Side-chain replacements in a minibinder against a Saccharopolyspora glyoxalase-like protein

The target, a glyoxalase-like domain-containing protein from Saccharopolyspora: MPPKHGRILGMPPQEDADAQRLDLVRAADWYRLKLGWPVTFDAVHRRLILRTGEPLDAVVLPDWPADTVVQHRERNLQAGPVCVDTTTTWWTILTEPRPPAHADIAPKLRSRRVHTIPPGGQVIVAHPQDTCHWRRAPEPSSRLPPWTTVITAANRTVDRPCQGPRSHR

The starting 70-residue minibinder: DRDDDDDDAFPFRAYPDGGDRITVYAFPDDDDVDDAIRARLRAAGYDLVAVTSFEQFGATMRVFDFERRR

Folding the sequences together gives this model.
Amino acid sequence: MPPKHGRILGMPPQEDADAQRLDLVRAADWYRLKLGWPVTFDAVHRRLILRTGEPLDAVVLPDWPADTVVQHRERNLQAGPVCVDTTTTWWTILTEPRPPAHADIAPKLRSRRVHTIPPGGQVIVAHPQDTCHWRRAPEPSSRLPPWTTVITAANRTVDRPCQGPRSHR
Amino acid sequence: DRDDDDDDAFPFRAYPDGGDRITVYAFPDDDDVDDAIRARLRAAGYDLVAVTSFEQFGATMRVFDFERRR
Repeated sequence: MPPKHGRILGMPPQEDADAQRLDLVRAADWYRLKLGWPVTFDAVHRRLILRTGEPLDAVVLPDWPADTVVQHRERNLQAGPVCVDTTTTWWTILTEPRPPAHADIAPKLRSRRVHTIPPGGQVIVAHPQDTCHWRRAPEPSSRLPPWTTVITAANRTVDRPCQGPRSHR
Repeated sequence: DRDDDDDDAFPFRAYPDGGDRITVYAFPDDDDVDDAIRARLRAAGYDLVAVTSFEQFGATMRVFDFERRR
């Protein structure tokens, strides 16, 4: 039973809660100290919050286009960390910061269910040792893909249905 | 103090302003703040044009797109 998301079974409950809290505090410290990622522990909801903008951004999108995007990035040896919630269909791809010169295309992407999290925004990330929710684990040596490369791949994927005909001319 | 002391209790944020478009991210685990967001931005002269969402670990982030009323 995964204690990260729910009640601690058995007794004593306070000792289990204190241990879980300390473990999450240590996880947030690891992200900050080893990766330079601005991660904090949200004690109210017992989760790890990554603030976007510097040194990384996040793109959140559904599993179908995300899986294709990630496979393309893996073939180019530049996939980067990918967080997956196995209880939902949403994937989070972590990227280098969005270049400031890009036109604001975020509303069009959101209409296709591709969310480019703005600077100063936030996403939830898993514990660094949570192998169920890190499809590609964060490592100190990991390189982040460029934001534009991920968005280009996502746009191409969502514009090309898997089996869709091009017949409506 | 009014320097956002109460913002710790209400976790929605309006992200940036001054232009024709504002996007608001409502973090999902607090009380329903959708009516407050809509009322505040309508009073500031903006109309809601889209609502989208995504989920992470059982939490739903709602994203509100507003445009300045002519």

The structures and outcomes here are unverified predictions, computed rather than measured.

The site centres on target strands carrying Val60, Asp85, Trp90, Thr92 and Ile124. The binder meets it with its third strand and the following loop, through Phe54, Gln56 and Phe57. To the side lie the target's Arg47, a helix bearing Pro107 and Arg110, and a loop running through His115 and Pro118. Each mutant is compared with the parent sequence, meaning the best design so far.

In this binder, F27M, Q56R and F57H together sharply reduce predicted binding. In the parent, Phe27 rests on target Gln122, Gln56 hydrogen-bonds to target Thr92 and the Ile124 backbone, and Phe57 lies against target Cys83, Ile124, Val125 and neighbours. The mutant cannot be placed reliably, so its contacts are unknown.

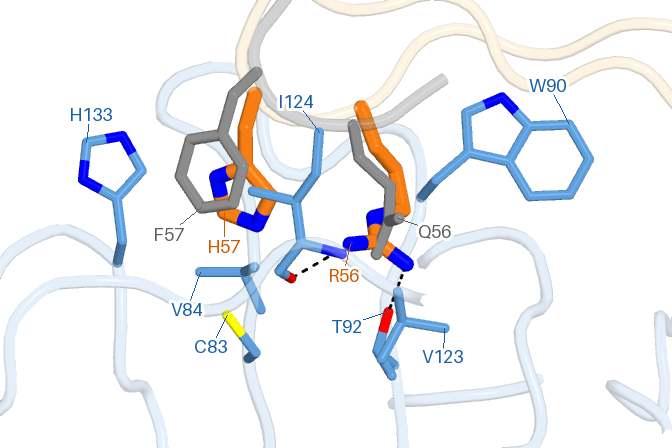
F57H and Q56R near target Cys83, Thr92 and Ile124, with old side chains gray, new ones orange and target residues blue. These views use one predicted model apiece and draw its polar contacts as dashes; the text goes by what most predictions agree on, which may be fewer bonds.

The short version for Y25F, F54M and F57W: likely much worse binding. The binder's Tyr25 normally touches target Pro118, and its Phe54 sits among target Val60, Trp90, His115 and Ile117. Again no dependable pose emerges. All three replacements are hydrophobic, which suggests that shape matters too.

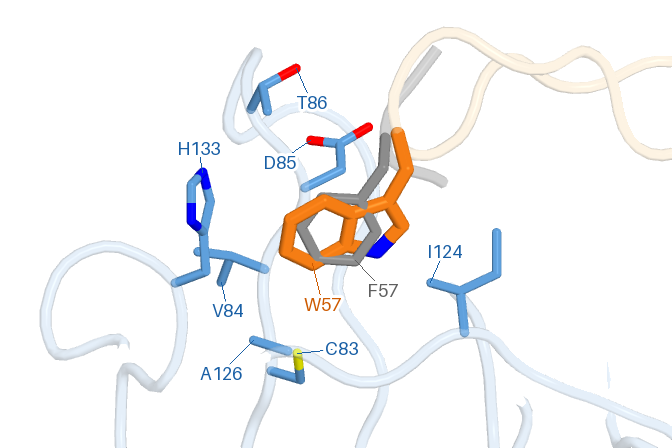
F57W near target Cys83, Asp85, Ile124 and His133.

The Q56R and M61L mutant has been weighed against the parent, and its predicted binding is far worse, with no trustworthy pose. Binder Met61 only grazes target Gln122, so I suspect Q56R. Glutamine's amide can both donate and accept hydrogen bonds, whereas the longer, charged arginine side chain only donates.

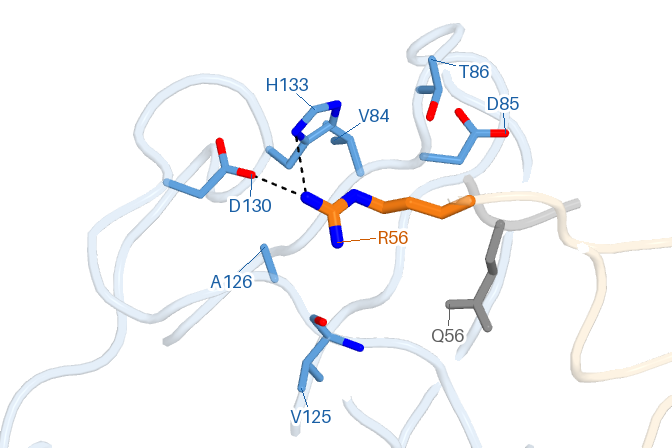
Q56R near target Asp85, Val125 and His133.

Once S53Y and F57Y are introduced, the design is predicted to bind more weakly. Binder residue 53 loses its backbone hydrogen bond to target His115. Tyr57 keeps the backbone bond to target Asp85 but no longer packs against Cys83, Val125 or Ala126, perhaps because the hydroxyl alters how the ring sits.

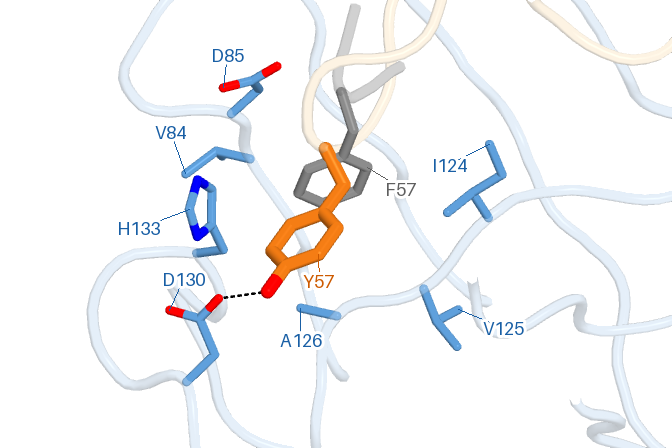
F57Y near target Asp85, Ile124, Val125 and His133.

In comparison to the parent sequence, the binder carrying Y15K and E55D shows essentially no change in predicted affinity. Tyr15, on the first strand, hydrogen-bonds to the backbone of target Gly120, while Lys15 finds no lasting partner. Asp55 trades packing on target Thr88 for a backbone hydrogen bond. The pose shifts, and new packing by the binder's Tyr25 and Phe27 may offset the losses.

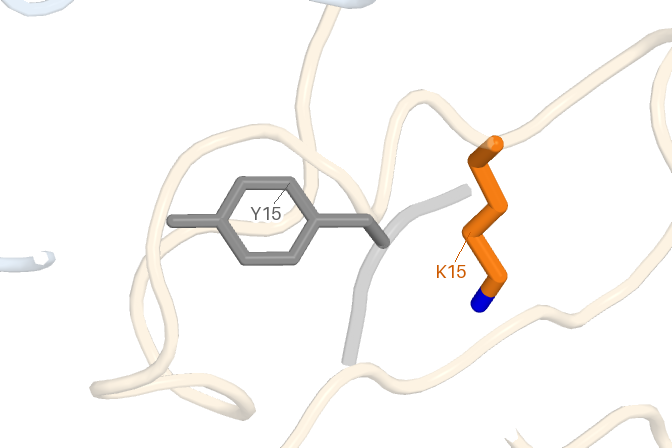
Y15K, with the old binder laid onto the new pose and no target residue near enough to draw.

In this binder, R13V, D17H and T52D boost predicted binding. The old residues make little or no contact. Now Val13 packs against target Pro118, His17 against target Pro107, and Asp52, on the third strand, forms a salt bridge with target Arg113. Binder Tyr15 also moves its hydrogen bond to target Arg98. Prolines offer nonpolar surface and arginine welcomes a carboxylate, so any of the three could contribute. This mutant becomes the parent.

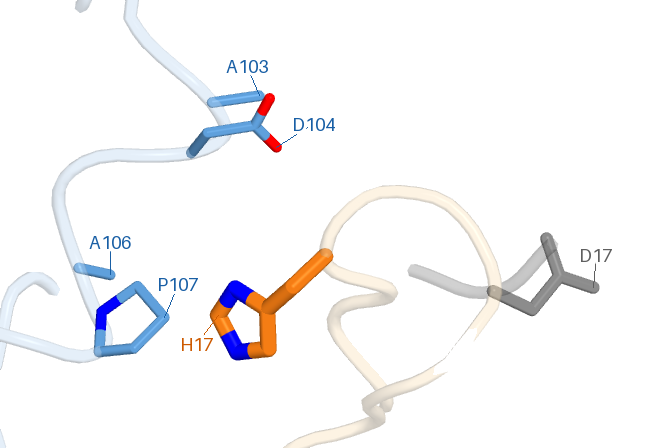
D17H near target Ala106 and Pro107, with the old binder laid onto the new pose.

The short version for H17F, D29E and F54R: likely worse binding. Phe17 adds contact with target Ala106, but Glu29 loses the salt bridge that the shorter aspartate makes with target Arg47. Arg54 reaches target Val60 and Trp90 yet gives up His115 and Ile117, and binder Gln56 loses its bond to the target's Ile124 backbone. A charge probably suits this largely nonpolar patch poorly.

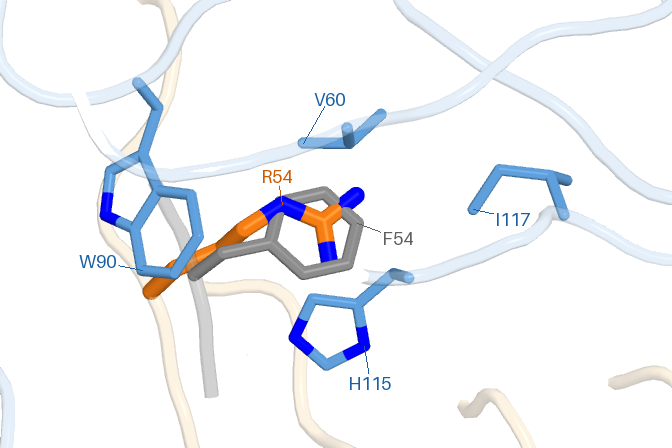
F54R near target Val60, Trp90, His115 and Ile117.

Set against the parent, the G18N, T23Y and F57N mutant is judged worse in predicted binding. Asn18 has no steady partner. Tyr23 touches target Arg110 as threonine did, but binder Asp65 loses its salt bridge to that arginine. Asn57 hydrogen-bonds to target His133 and the Val125 backbone while abandoning Cys83 and Asp85. The new polar bonds apparently do not cover the losses.

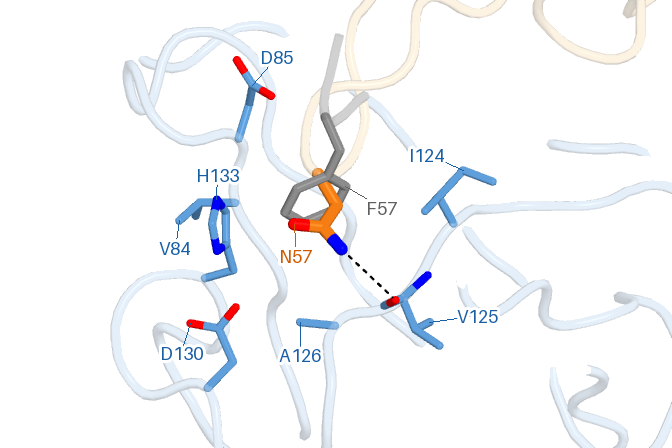
F57N near target Asp85, Val125 and His133.

With Q56N and F57W in place, the design becomes a much weaker binder in the model. Trp57 retains most of the phenylalanine's contacts. Asn56, one methylene shorter than glutamine, loses the hydrogen bonds to target Thr92 and Ile124, which suggests that reach is critical. The salt bridge from binder Asp52 to target Arg113 also goes.

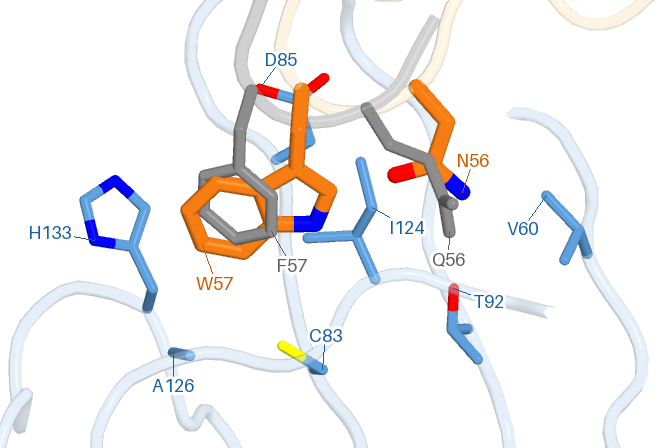
F57W and Q56N near target Cys83, Asp85, Thr92 and Ile124.

Compared with the parent sequence, the binder carrying T23N, E55Q and A59M shows a loss of predicted affinity. Asn23 only brushes target Arg110, and Gln55 still rests on target Thr88. Met59, on the fourth strand, reaches target His45 and Ile124, but binder Asp29 loses both His45 and its salt bridge to target Arg47. The larger side chain may be displacing that loop.

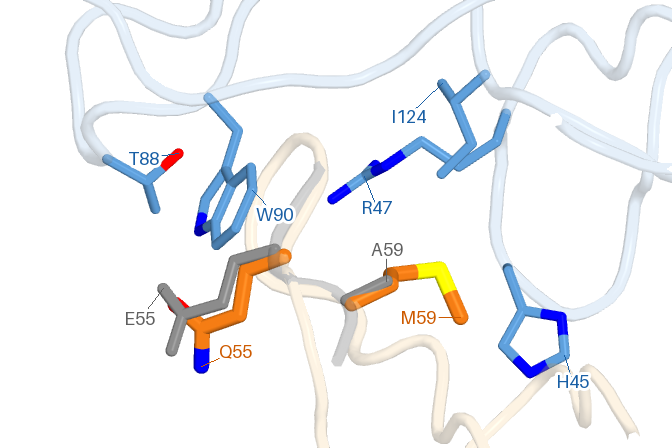
E55Q and A59M near target His45, Arg47, Thr88 and Ile124.

In this binder, D29S, S53V and F57R reduce predicted binding. Ser29 has no charge to pair with target Arg47, and Val53 loses the backbone hydrogen bond to target Arg113. Arg57 holds on to target Asp85 through the backbone but leaves Cys83 and Val125, plausibly because a flexible, charged chain is a poor substitute for a nonpolar ring.

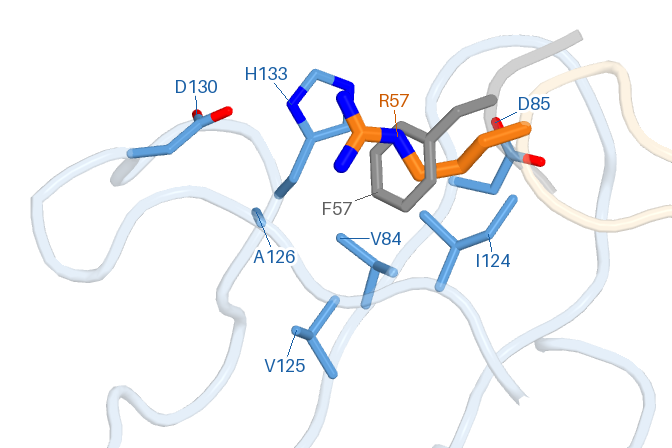
F57R near target Asp85, Ile124, Val125 and His133.

The short version for A9R and Y15D: likely much better binding. Binder residue 9 has no steady contact before or after. Asp15 turns the tyrosine's hydrogen bond with target Arg98 into a salt bridge and still touches Pro118. That charge pairing is the natural explanation, and it fits lysine finding no partner here, though an indirect effect of Arg9 remains possible. Both replacements enter the parent sequence.

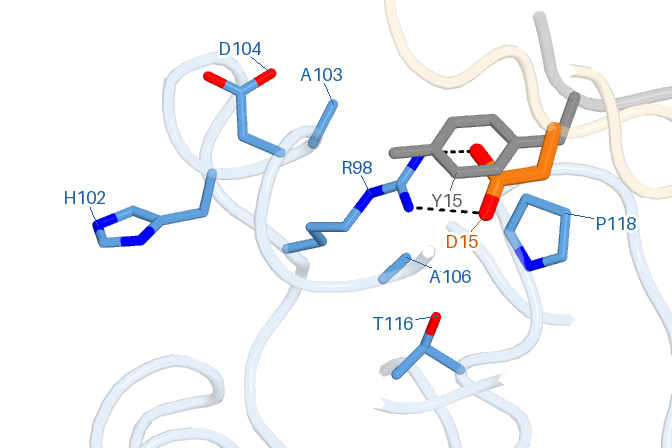
Y15D near target Arg98, Ala106 and Pro118.

The F27G, F57Y and G58A mutant, judged against this new parent, is predicted to bind worse. Gly27 forfeits the ring's packing on target Gly121 and Gln122, and Ala58 makes no lasting contact. This time Tyr57 keeps most of the packing but loses target Asp85, hydrogen-bonding to the Ala126 backbone instead. Changes at either ring could account for the decline.

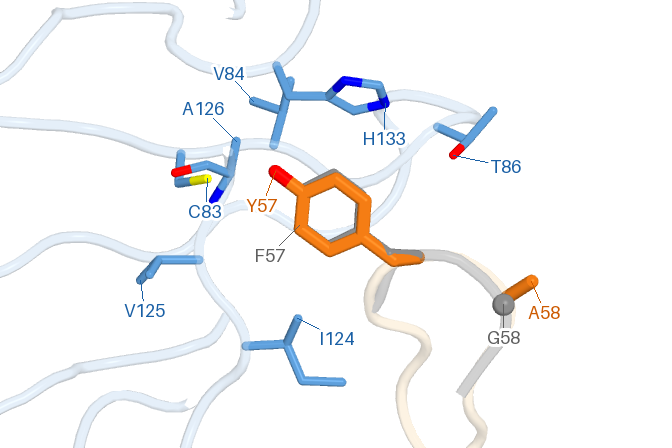
F57Y and G58A near target Cys83, Ile124, Ala126 and His133.

Once A14I and F54L are introduced, the modelled binding weakens. Ile14 has no steady target contact. Leu54 keeps target Val60, Trp90 and His115 but, like arginine, misses Ile117. The patch seems to want the breadth of a phenyl ring as well as hydrophobicity.

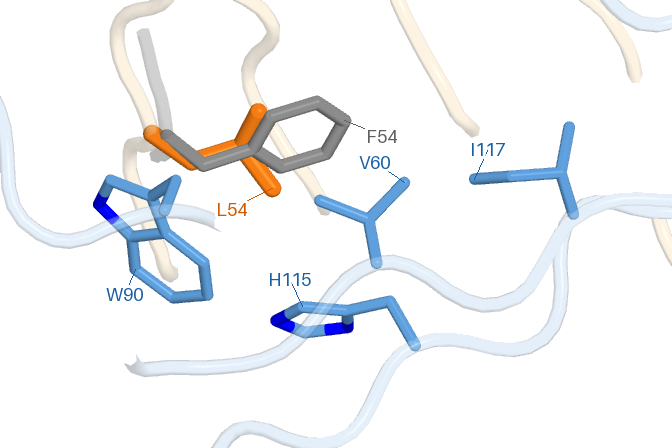
F54L near target Val60, Trp90, His115 and Ile117.

Relative to the parent sequence, the binder carrying F27R and F57L shows lower predicted affinity. Arg27 only skims target Gln122. Leu57 keeps the side of the site around target Ile124 and His133 but loses Cys83 and Asp85, so it may be too small to span both sides.

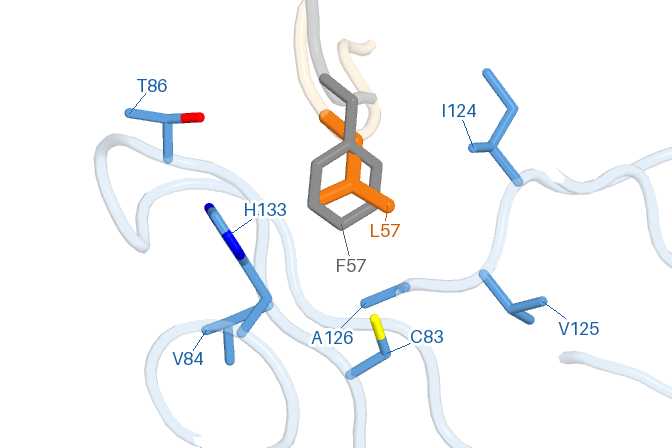
F57L near target Cys83, Ile124, Val125 and His133.

In this binder, D7I and A36R do not appreciably alter predicted binding. Neither position, one in the N-terminal loop and one in the helix, has a steady target contact before or after, which presumably explains the indifference.

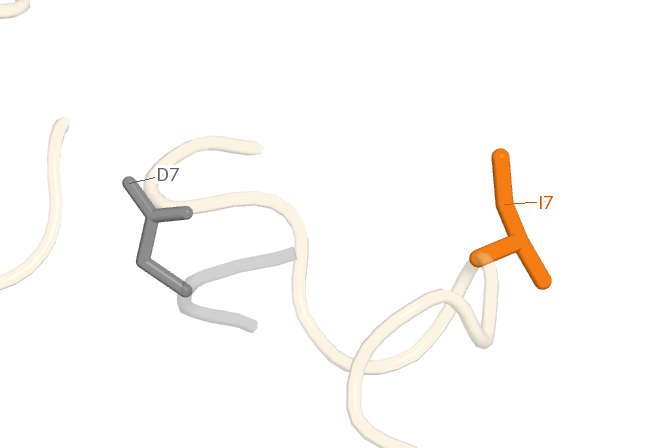
D7I, with the old binder laid onto the new pose and no target residue near enough to draw.

The short version for P16L, R21Q and V63S: likely no change. Binder residue 16 stays out of contact, and Gln21 packs against target Pro107 as arginine did, so that contact seems not to need a charge. Ser63 largely lets go of target His115, while binder Tyr25 gains a hydrogen bond to it, perhaps in compensation.

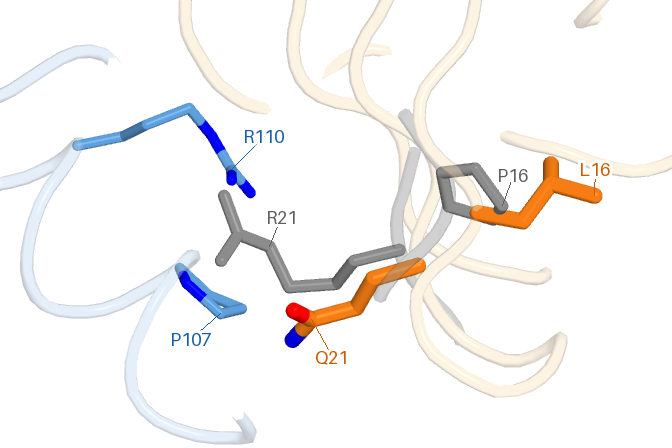
R21Q and P16L with target Pro107 and Arg110.

The T23V, E55K and V63I mutant has been compared with the parent, and its predicted binding is far worse. Locally little looks amiss: Val23 packs against target Arg110, Lys55 gains a backbone hydrogen bond to target Thr88, and Ile63 keeps target His115. Elsewhere, binder Asp52 loses its salt bridge to target Arg113. Reversing a charge against this arginine-rich target may hurt, but the contacts do not fully explain so large a drop.

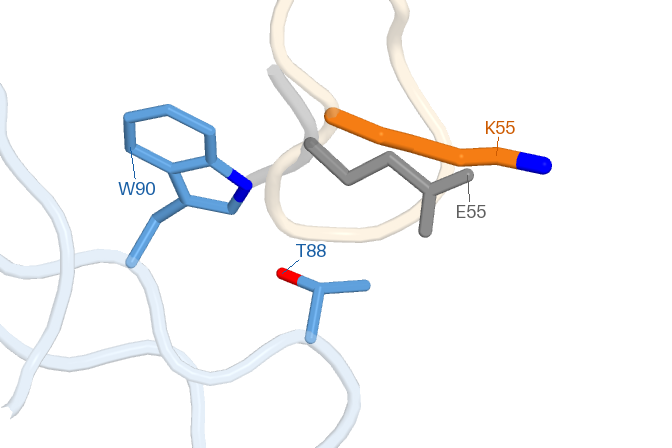
E55K near target Thr88 and Trp90.

The best design overall carries A9R, R13V, Y15D, D17H and T52D. It has a confidently modelled interface and is predicted to bind far better than the start.

Its sequence: DRDDDDDDRFPFVADPHGGDRITVYAFPDDDDVDDAIRARLRAAGYDLVAVDSFEQFGATMRVFDFERRR

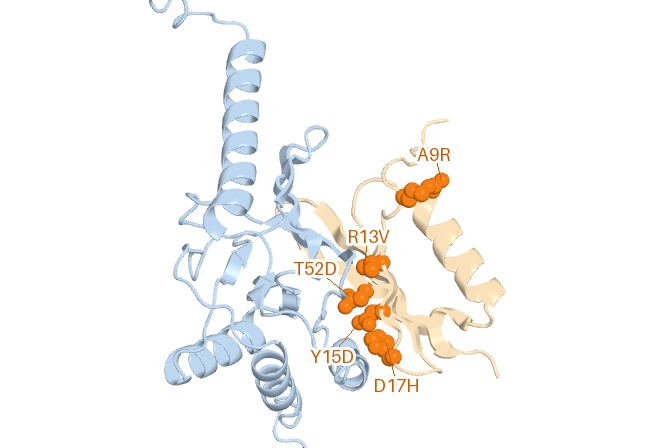
The whole final complex, with the target pale blue, the binder pale orange and side chains that differ from the start as orange spheres.

Since the replacements always come in groups, preferences at single positions are inferences. At the centre, the predictions favor keeping three binder residues: Phe54 across target Val60, Trp90, His115 and Ile117; Gln56 reaching target Thr92 and the Ile124 backbone; and Phe57 spanning from target Cys83 and Asp85 to Ile124 and His133. Every mutant altering one of these fares worse, even with a similar side chain.

Around that centre, the predictions favor carboxylates facing the target's arginines: Asp15 for Arg98, Asp52 for Arg113 and Asp65 for Arg110. Asp29 is also worth keeping, although in the final model it touches target His45 without the earlier bridge to Arg47. The binder's Val13, Tyr25 and Phe27 supply nonpolar cover along the target from His115 to Gln122, while binder positions 7, 16, 21 and 36 look tolerant. The things to avoid are a shorter side chain at binder position 56, the loss of the phenyl rings at 27, 54 and 57, and new positive charge from 54 through 57.